# A minibinder against a Bacteroidota nucleotidyltransferase

Target nucleotidyltransferase: MDYLKINFEAMRFGPMRPTFDALERTFRKFNIDFYLIGAFARDLWLNHLEVLPERRTTLDVDFCVYIKSQQDFHALKLHLSQEEKFIADDEPYRMHAPDQTIIDLIPFGGIEQGHSVYLDGNPPMELSVFGNLQVLEHAEEIYLNDQTFKVCTLPGLCILKLIASHEKPERLEKDLGDFYYILDNYFEIAADTLYNGNHDDLIDNDFDPHVAAAKVLGRQLLPILKESSALATLFKRILNKLLGRFNAGEIDEMYVYEPNDLQIKRLKLISSLLGEIDGSVESFTGKN

Starting binder, 63 residues: SREVKRTLRIIAEAGLSPEEVREALEELLEETDDRRDRFDIIFILKHLERNGTPINAVILAFA

Modelled complex:
Amino acid sequence: MDYLKINFEAMRFGPMRPTFDALERTFRKFNIDFYLIGAFARDLWLNHLEVLPERRTTLDVDFCVYIKSQQDFHALKLHLSQEEKFIADDEPYRMHAPDQTIIDLIPFGGIEQGHSVYLDGNPPMELSVFGNLQVLEHAEEIYLNDQTFKVCTLPGLCILKLIASHEKPERLEKDLGDFYYILDNYFEIAADTLYNGNHDDLIDNDFDPHVAAAKVLGRQLLPILKESSALATLFKRILNKLLGRFNAGEIDEMYVYEPNDLQIKRLKLISSLLGEIDGSVESFTGKN
Amino acid sequence: SREVKRTLRIIAEAGLSPEEVREALEELLEETDDRRDRFDIIFILKHLERNGTPINAVILAFA
């Protein structure tokens, strides 16, 4: 597979080029594995595929960074402040680049306790990173200005967005909306995959392009979900809640709503996606 | 658009040969400015090139 090349000017990244150079230089100096996530990663994929005609302005650039310890995370941030002139935010994961770009550095890996990272503060901040290890193991490499960056895939972003929406009710509308944006547009994202032969069973006499794409998304989630039965169980549970299917005694009113025409279409897409996951994930998680 | 969807239905139901379908879709594409309509027509054309079945069902999926 050829690496994706990204033109900073074409993607409106031109003003951010010095910031990305400083970050890459710093991550390389510290031998830190780093991954683009969030809205920036989504926009990279969608711009490359020419799916979205317009992009949101002034977005945070979110990175996940593989960090062994609190000391290593502090050293990374100190270097960015002292040598690259970044300014620390009150939020311990956030920094401001000299060009005023907001940079979030979400640590994960050796620094974790359970599924969380506890960042400096009074009291310490708890940051859930559940799923990051599994999702980011499947990140793809791209070229940005002749250098490689790892970028969270769109299926991976779907997992992270749904987990975040479930864990933080105050973010439900935003993170769920981000998931729906990917889902609603997945036919344009997955079209090449549909006609390259791997999903011929989805192109039948009842072909629906959006349903077929939702099923492709489900199939693309499987390699990630196979990494953790706990992750797969939670992801499927969130999808079932979106379909109005609750476990006994666990009705969550945040997921109860009167569907309009758009939401009825989304329910069909979610059901189609889930159908690819339920059967296949049960086969995979049969270990022990 | 409704006009593109109507044209796609006519193409699917006219009993055309695969080459006649390709030519009709290429003409439709040249007349179509809407980004999503163009994407849909291009998808059908790429599917036809693969000689995949069912061609008419694929065209009608966008109609």
């Amino acid at each position: 597979m050829d690496y994706l090349k990204i033109n900073f000017e074409a993607m409106r990244f031109g003003p951010m080029r010095p910031t990305f150079d400083a970050l890459e230089r710093t991550f390389r100096k510290f031998n830190i594995d780093f991954y683009l996530i969030g809205a920036f990663a989504r926009d990279l994929w969608l711009n490359h595929l020419e799916v979205l005609p317009e992009r949101r302005t002034t977005l945070d650039v979110d990175f996940c960074v593989y960090i062994k310890s609190q000391q290593d995370f502090h050293a990374l941030k100190l270097h960015l402040s002292q040598e690259e002139k970044f300014i620390a935010d009150d939020e311990p994961y956030r920094m401001h680049a000299p060009d005023q770009t907001i940079i979030d550095l979400i640590p994960f890996g050796g620094i974790e306790q359970g599924h969380s990272v506890y960042l400096d503060g009074n009291p310490p901040m708890e940051l859930s990173v559940f799923g990051n290890l599994q999702v980011l193991e499947h990140a793809e490499e791209i070229y940005l200005n002749d250098q490689t960056f790892k970028v969270c895939t769109l299926p991976g972003l779907c997992i992270l967005k749904l987990i975040a929406s479930h864990e933080k009710p105050e973010r439900l509308e935003k993170d769920l909306g981000d998931f729906y944006y990917i889902l609603d547009n997945y036919f344009e994202i997955a079209a090449d995959t549909l006609y390259n032969g791997n999903h011929d069973d989805l192109i039948d006499n009842d072909f629906d392009p959006h349903v077929a794409a939702a099923k492709v998304l489900g199939r693309q989630l499987l390699p990630i979900l196979k990494e953790s039965s706990a992750l797969a169980t939670l992801f499927k549970r969130i999808l079932n809640k979106l379909l109005g299917r609750f476990n006994a005694g666990e009705i969550d009113e945040m997921y109860v709503y009167e569907p309009n025409d758009l939401q009825i279409k989304r329910l069909k897409l979610i059901s189609s996606l889930l159908g690819e996951i339920d059967g296949s994930v049960e086969s995979f998680t049969g270990k022990n | 658009s409704r006009e593109v969807k109507r044209t796609l239905r006519i193409i699917a139901e006219a009993g055309l040969s695969p080459e006649e379908v390709r030519e009709a879709l290429e003409e439709l594409l040249e007349e179509t400015d809407d980004r999503r309509d163009r994407f849909d027509i291009i998808f059908i054309l790429k599917h036809l090139e693969r000689n995949g079945t069912p061609i008419n069902a694929v065209i009608l999926a966008f109609a």

The site combines a hydrophobic patch on the target (Phe187, Ala191, Leu194, Tyr195, Phe207, Pro209), acidic residues such as Glu188, and a loop running through Ile203, Asp204 and Asn205. The binder meets it with helices 3 and 4 and the loop between them.

All structures and binding effects here are computed, not measured. Each trial makes substitutions in the parent sequence, the best binder so far, and is compared with it.

## Helices 3 and 4 at the hydrophobic patch

### Trial 1

Problem: What do D40Y in helix 3 and A57L in helix 4 do to the starting binder?

Solution: The variant is predicted to bind better. Asp40 only grazes the target's Phe187, whereas Tyr40 packs against Phe187 and Glu188 and hydrogen-bonds to the latter. Replacing an acid with a ring that can donate a hydrogen bond plausibly suits this oily, acidic spot. Position 57 moves from the target's Asn205 to Asp206 and Phe207. The pose shifts too, so neither substitution earns sole credit. Both are carried forward.

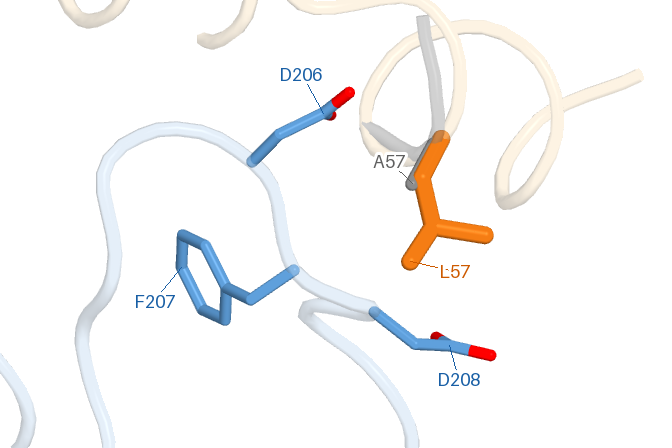
A57L near the target's Asp206, Phe207 and Asp208, with the old binder laid onto the new pose (old side chain gray, new orange, target residues blue). Dashes in these pictures mark polar contacts in a single prediction; only those that persist from model to model count as bonds in the text.

### Trial 2

Problem: How do F39Y in helix 3 and A61L in helix 4 fare?

Solution: Predicted binding is greatly reduced, and no reliable pose emerges. In the parent, Phe39 rests against the target's Val51, Phe187 and Glu188, while the backbone of Ala61 hydrogen-bonds to the target's His210. Both substitutions add bulk, perhaps where there is little room.

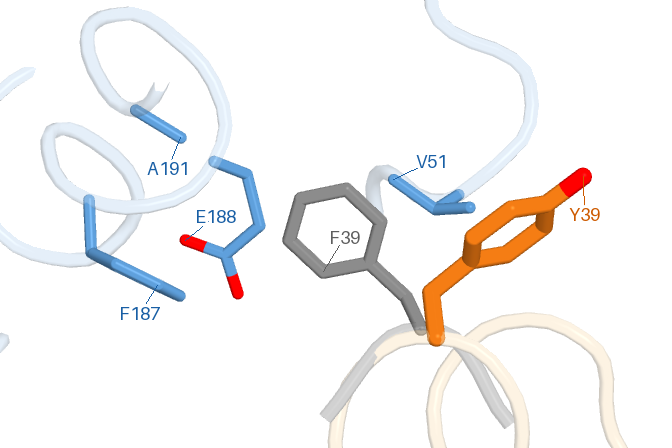
F39Y overlaid on the parent pose, near the target's Val51, Phe187, Glu188 and Ala191.

### Trial 3

Problem: What follows from putting amides in helices 3 and 4 with Y40Q, H47N and V58Q?

Solution: The variant comes out far behind in the prediction, with its placement uncertain. Besides Tyr40, it gives up His47, which hydrogen-bonds to the target's Tyr195 and Asn205 backbone, and Val58, which packs on Asp206 and Phe207. Amides probably cover the target's aromatic rings poorly.

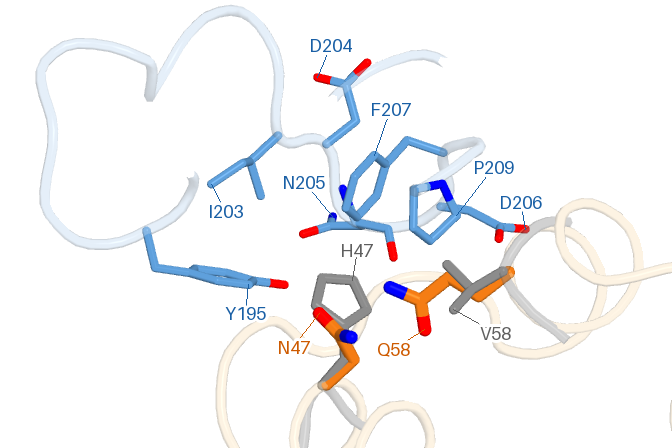
H47N and V58Q overlaid on the parent pose, near the target's Tyr195, Asn205, Asp206 and Phe207.

### Trial 4

Problem: What is the effect of F43V in helix 3, with T53N and P54K in the following loop?

Solution: The set is predicted to destabilize the complex severely, leaving no trustworthy pose. The parent's Phe43 lies against the target's Phe187, Tyr195 and Pro209, while Thr53 and Pro54 only brush the target. Valine's shorter reach is a likely cause, though it is not tested alone.

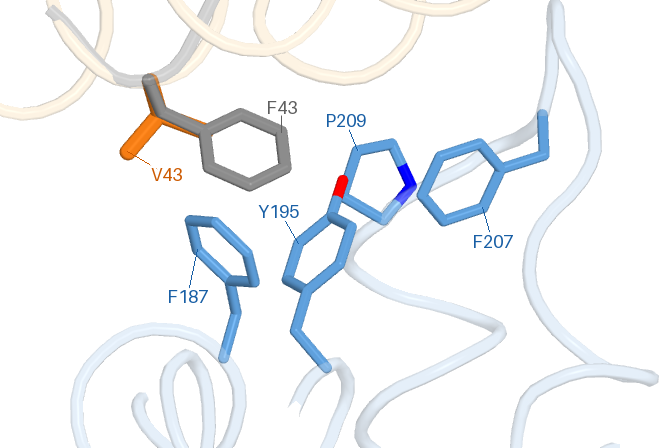
F43V overlaid on the parent pose, near the target's Phe187, Tyr195, Phe207 and Pro209.

## The polar rim and the aromatic center

### Trial 5

Problem: How do R36V in helix 3 and L57N in helix 4 compare with the parent?

Solution: The pair is predicted to bind worse. Arg36 forms a salt bridge with the target's Glu188, hydrogen-bonds to Asn185 and packs on Pro53; short, uncharged Val36 merely skims the target's Val51. Asn57 leaves the target's Asp206 and Phe207 for Asn205 and a hydrogen bond to the Asp204 backbone. The binder's Lys46 and His47 gain packing, but apparently too little to compensate.

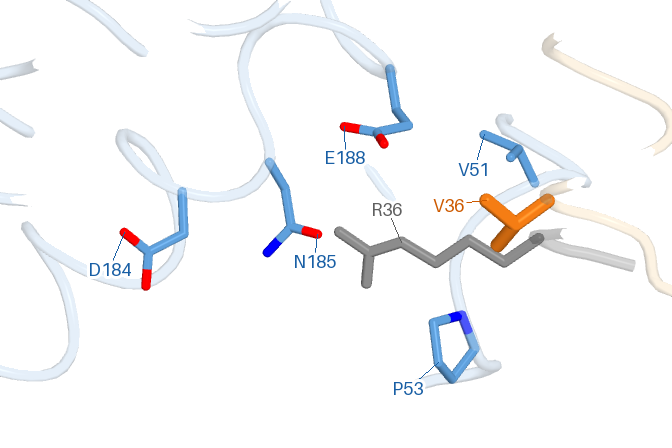
R36V near the target's Val51, Pro53, Asn185 and Glu188.

### Trial 6

Problem: What happens with F43L in helix 3 and I55V in helix 4?

Solution: This variant ranks far lower, and its pose cannot be trusted. Ile55 has only glancing contact with the target's Asn205 and Asp206, so suspicion falls on Leu43. Leucine is hydrophobic but lacks the flat ring that Phe43 sets against the target's Phe187 and Tyr195.

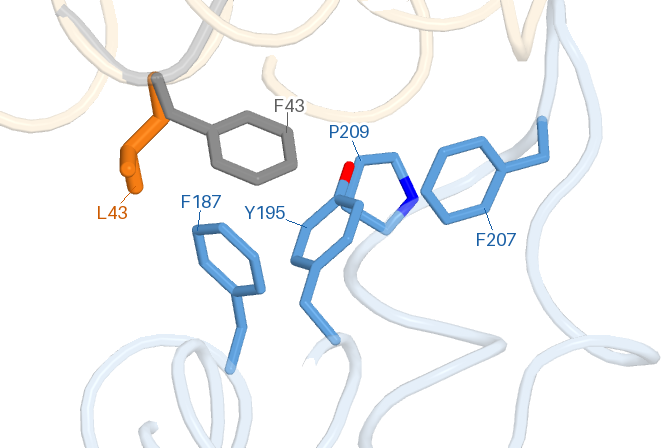
F43L overlaid on the parent pose, near the target's Phe187, Tyr195, Phe207 and Pro209.

### Trial 7

Problem: How does the binder respond to Y40N and F43L in helix 3, plus F62E in helix 4?

Solution: Predicted binding is sharply reduced, with no dependable pose. All the replaced rings touch the target's Phe187, and Phe62 also packs on Pro209 and His210. Stripping them away and bringing a charge to this hydrophobic surface probably undermines the center of the interface.

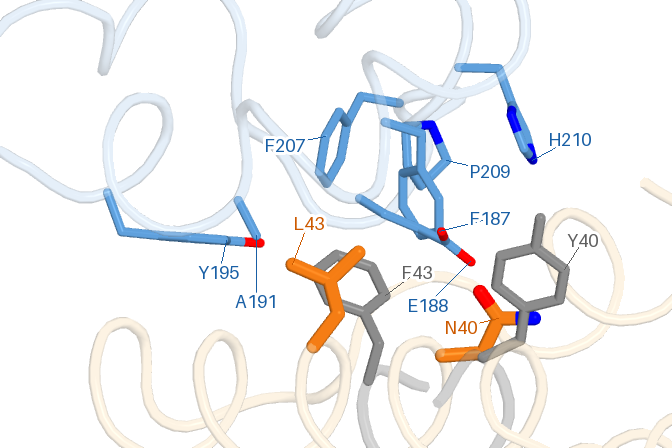
F43L and Y40N near the target's Phe187, Glu188, Tyr195 and Phe207.

### Trial 8

Problem: What do N56H, L57D and F62Y, all in helix 4, do?

Solution: They are predicted to destabilize the complex greatly, and the binder's position is unresolved. In the parent, the backbones of Asn56 and Leu57 hydrogen-bond to the target's Asp206. Asp57 might be repelled by that acid, and the Tyr62 hydroxyl might fit poorly beside the target's Phe187 and Pro209.

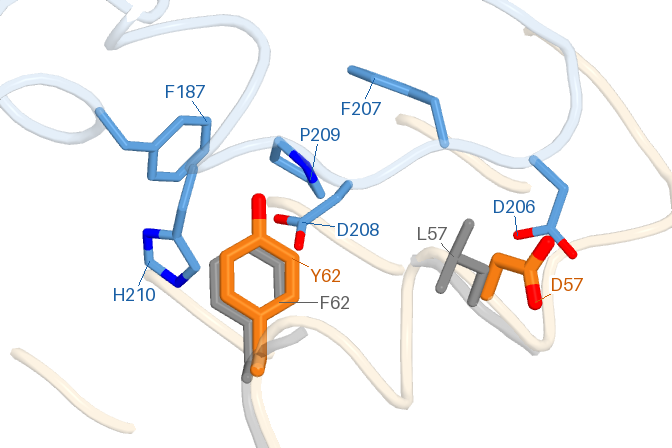
F62Y and L57D overlaid on the parent pose, near the target's Phe187, Asp206, Phe207 and Pro209.

### Trial 9

Problem: Where does R35W in helix 3, with I55V and F62R in helix 4, place the binder?

Solution: It comes out far behind in the prediction, without a credible pose. Tryptophan cannot keep the salt bridge from Arg35 to the target's Glu50, and Arg62 puts a charge where Phe62 covers hydrophobic surface. Either could be responsible, and I55V is not cleared.

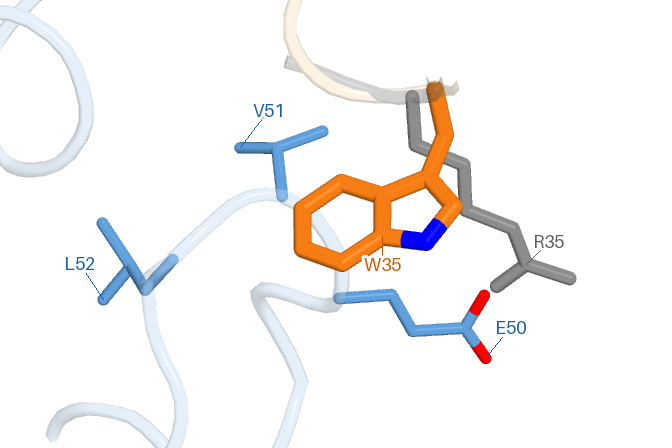
R35W overlaid on the parent pose, near the target's Glu50, Val51 and Leu52.

## The binder's loops and outer helices

### Trial 10

Problem: What results from R22G in helix 2, P54F in the loop and L57A in helix 4?

Solution: Predicted binding is improved. Pro54 only grazes the target's Asp206, but Phe54 spreads over Ile203, Asp204 and Asn205, and the binder's His47 regains Ile203. Restored Ala57 returns to the target's Asn205, while position 22 has no lasting contact before or after. A broad ring covering the target's loop is a plausible explanation, though it is not isolated. This variant becomes the parent sequence.

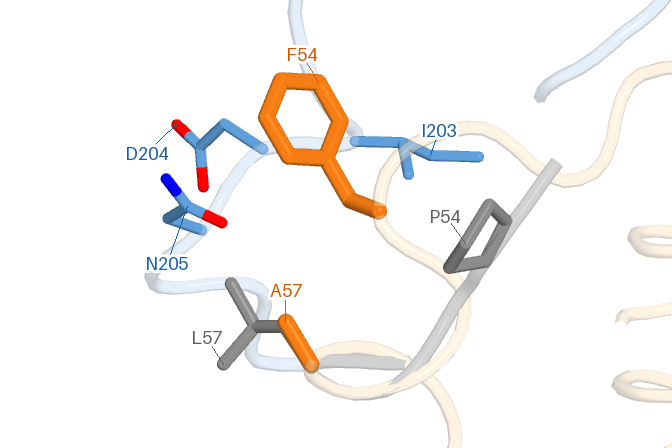
P54F and L57A near the target's Ile203, Asp204 and Asn205, with the old binder laid onto the new pose.

### Trial 11

Problem: What is the effect of E23R and E30A in helix 2, with T53K in the loop?

Solution: Predicted binding is essentially unchanged, and the parent is kept. Positions 23 and 30 make no sustained contact with the target, and Lys53, like Thr53, only brushes its Ile203. Such peripheral positions seem to tolerate changes in charge.

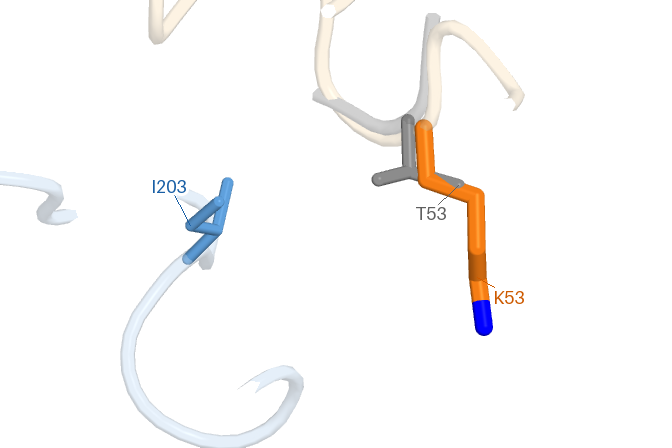
T53K near the target's Ile203.

### Trial 12

Problem: How does E30A fare alongside D33E, in the loop before helix 3?

Solution: The pair is predicted to bind far worse. Neither position holds a contact with the target before or after, so the contacts offer no explanation. Since trial 11 tolerates E30A, D33E is the likelier cause, perhaps through the binder's own loop shape.

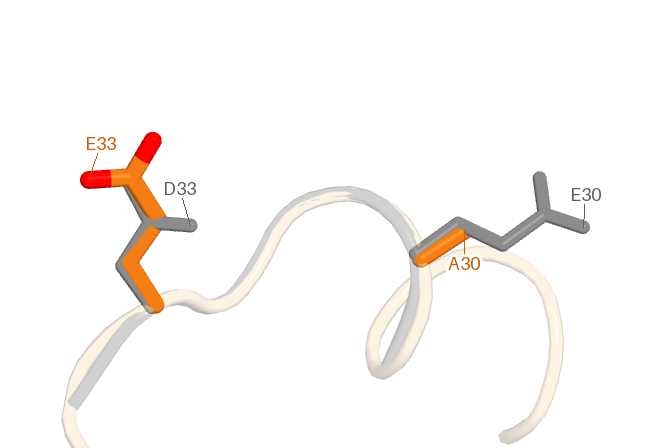
E30A and D33E, with the old binder laid onto the new pose and no target residue close enough to draw.

### Trial 13

Problem: What about I10E in helix 1, with E30A and E31R in helix 2?

Solution: The variant ranks about level with the parent, which stays. None of these positions engages the target steadily in either version. E30A is again tolerated, adding to the suspicion about D33E.

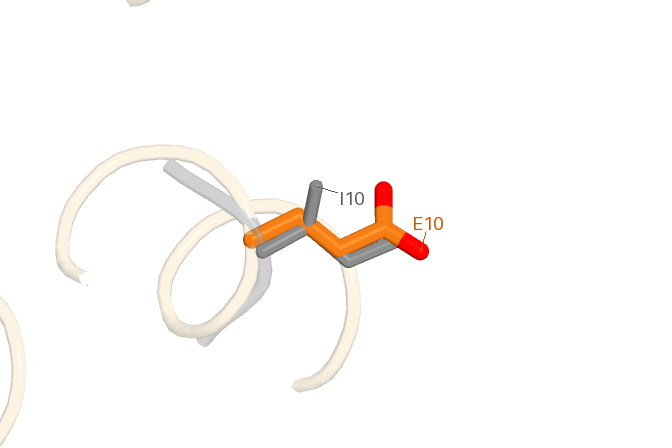
I10E, with no target residue close enough to draw.

## Helix 3 and its neighbors

### Trial 14

Problem: What do K46S and H47F in helix 3, with F54M in the loop, do?

Solution: Predicted binding is much reduced. Ser46 packs on the target's Tyr195 but cannot keep the salt bridge from Lys46 to Asp192. Phe47 holds the target's Ile203 but loses Tyr195, as does the packing of the binder's Arg50. Met54 keeps the target's Asp204 and Asn205 but not Ile203. These losses probably add up.

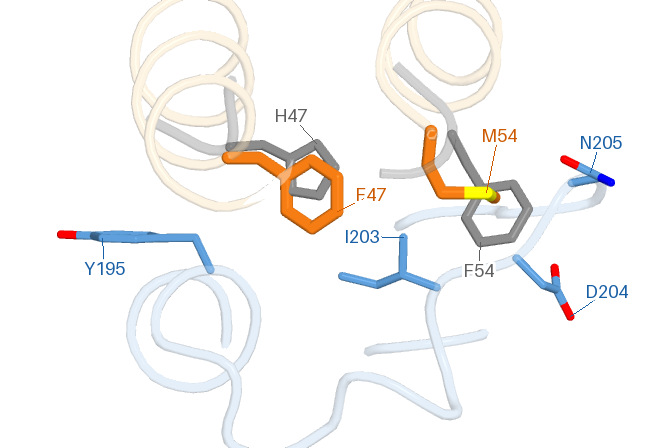
F54M and H47F near the target's Tyr195, Ile203, Asp204 and Asn205.

### Trial 15

Problem: How do Y40L in helix 3 and A57Q in helix 4 compare with the parent?

Solution: They come out far behind in the prediction. Leu40 hardly reaches the target's Phe187 and has no hydroxyl to offer Glu188. Gln57 packs on the target's Asn205 just as Ala57 does, so the contacts point toward the loss of tyrosine, without proving it.

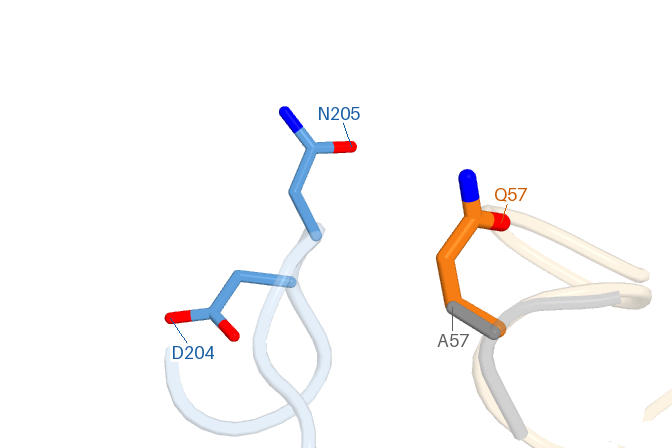
A57Q near the target's Asp204 and Asn205.

### Trial 16

Problem: What follows from R36K and R50K in helix 3, with F62H in helix 4?

Solution: The variant ranks far lower and has no reliable pose. The parent's Arg36 pairs with the target's Glu188, Arg50 packs on Tyr195 and hydrogen-bonds to its backbone, and Phe62 contacts Phe187, Phe207 and Pro209. Lysine keeps the charge but not arginine's flat hydrogen-bonding group, and histidine is more polar than phenylalanine. Any of these differences could matter.

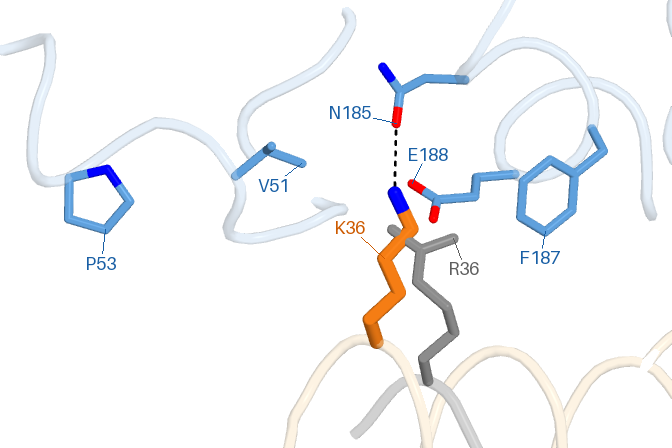
R36K near the target's Val51, Pro53, Asn185 and Glu188.

## What this target wants from a binder

The best design comes from trial 10 and differs from the start by R22G, D40Y and P54F. It is predicted to bind far better than the starting binder, with a confidently modelled interface.

Final binder: SREVKRTLRIIAEAGLSPEEVGEALEELLEETDDRRDRFYIIFILKHLERNGTFINAVILAFA

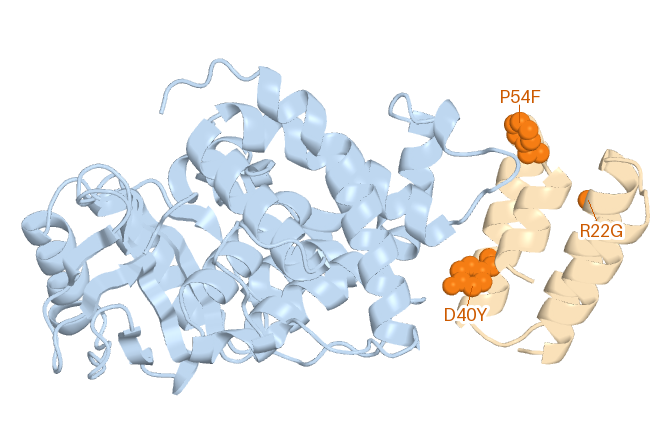
The final complex, with the target pale blue, the binder pale orange and side chains that differ from the start as orange spheres.

The predictions favor an aromatic center, with the binder's Phe39, Phe43 and Phe62 around the target's Phe187, and Val58 and Ala61 against Phe207. They favor tyrosine at position 40, where it packs on the target's Phe187 and hydrogen-bonds to Glu188, and a broad ring at 54 over the target's Ile203 to Asn205. Alanine suffices at 57.

At the rim, they favor the binder's Arg36 and Lys46 opposite the target's Glu188 and Asp192, Arg35 beside its Glu50, and His47 and Arg50 against its Tyr195.

The predictions argue against smaller or more polar replacements for the central rings, against giving up the salt bridges, and probably against altering the binder's Asp33. The tested positions in helices 1 and 2 appear more forgiving. Because every trial combines substitutions, each single-position preference remains an inference.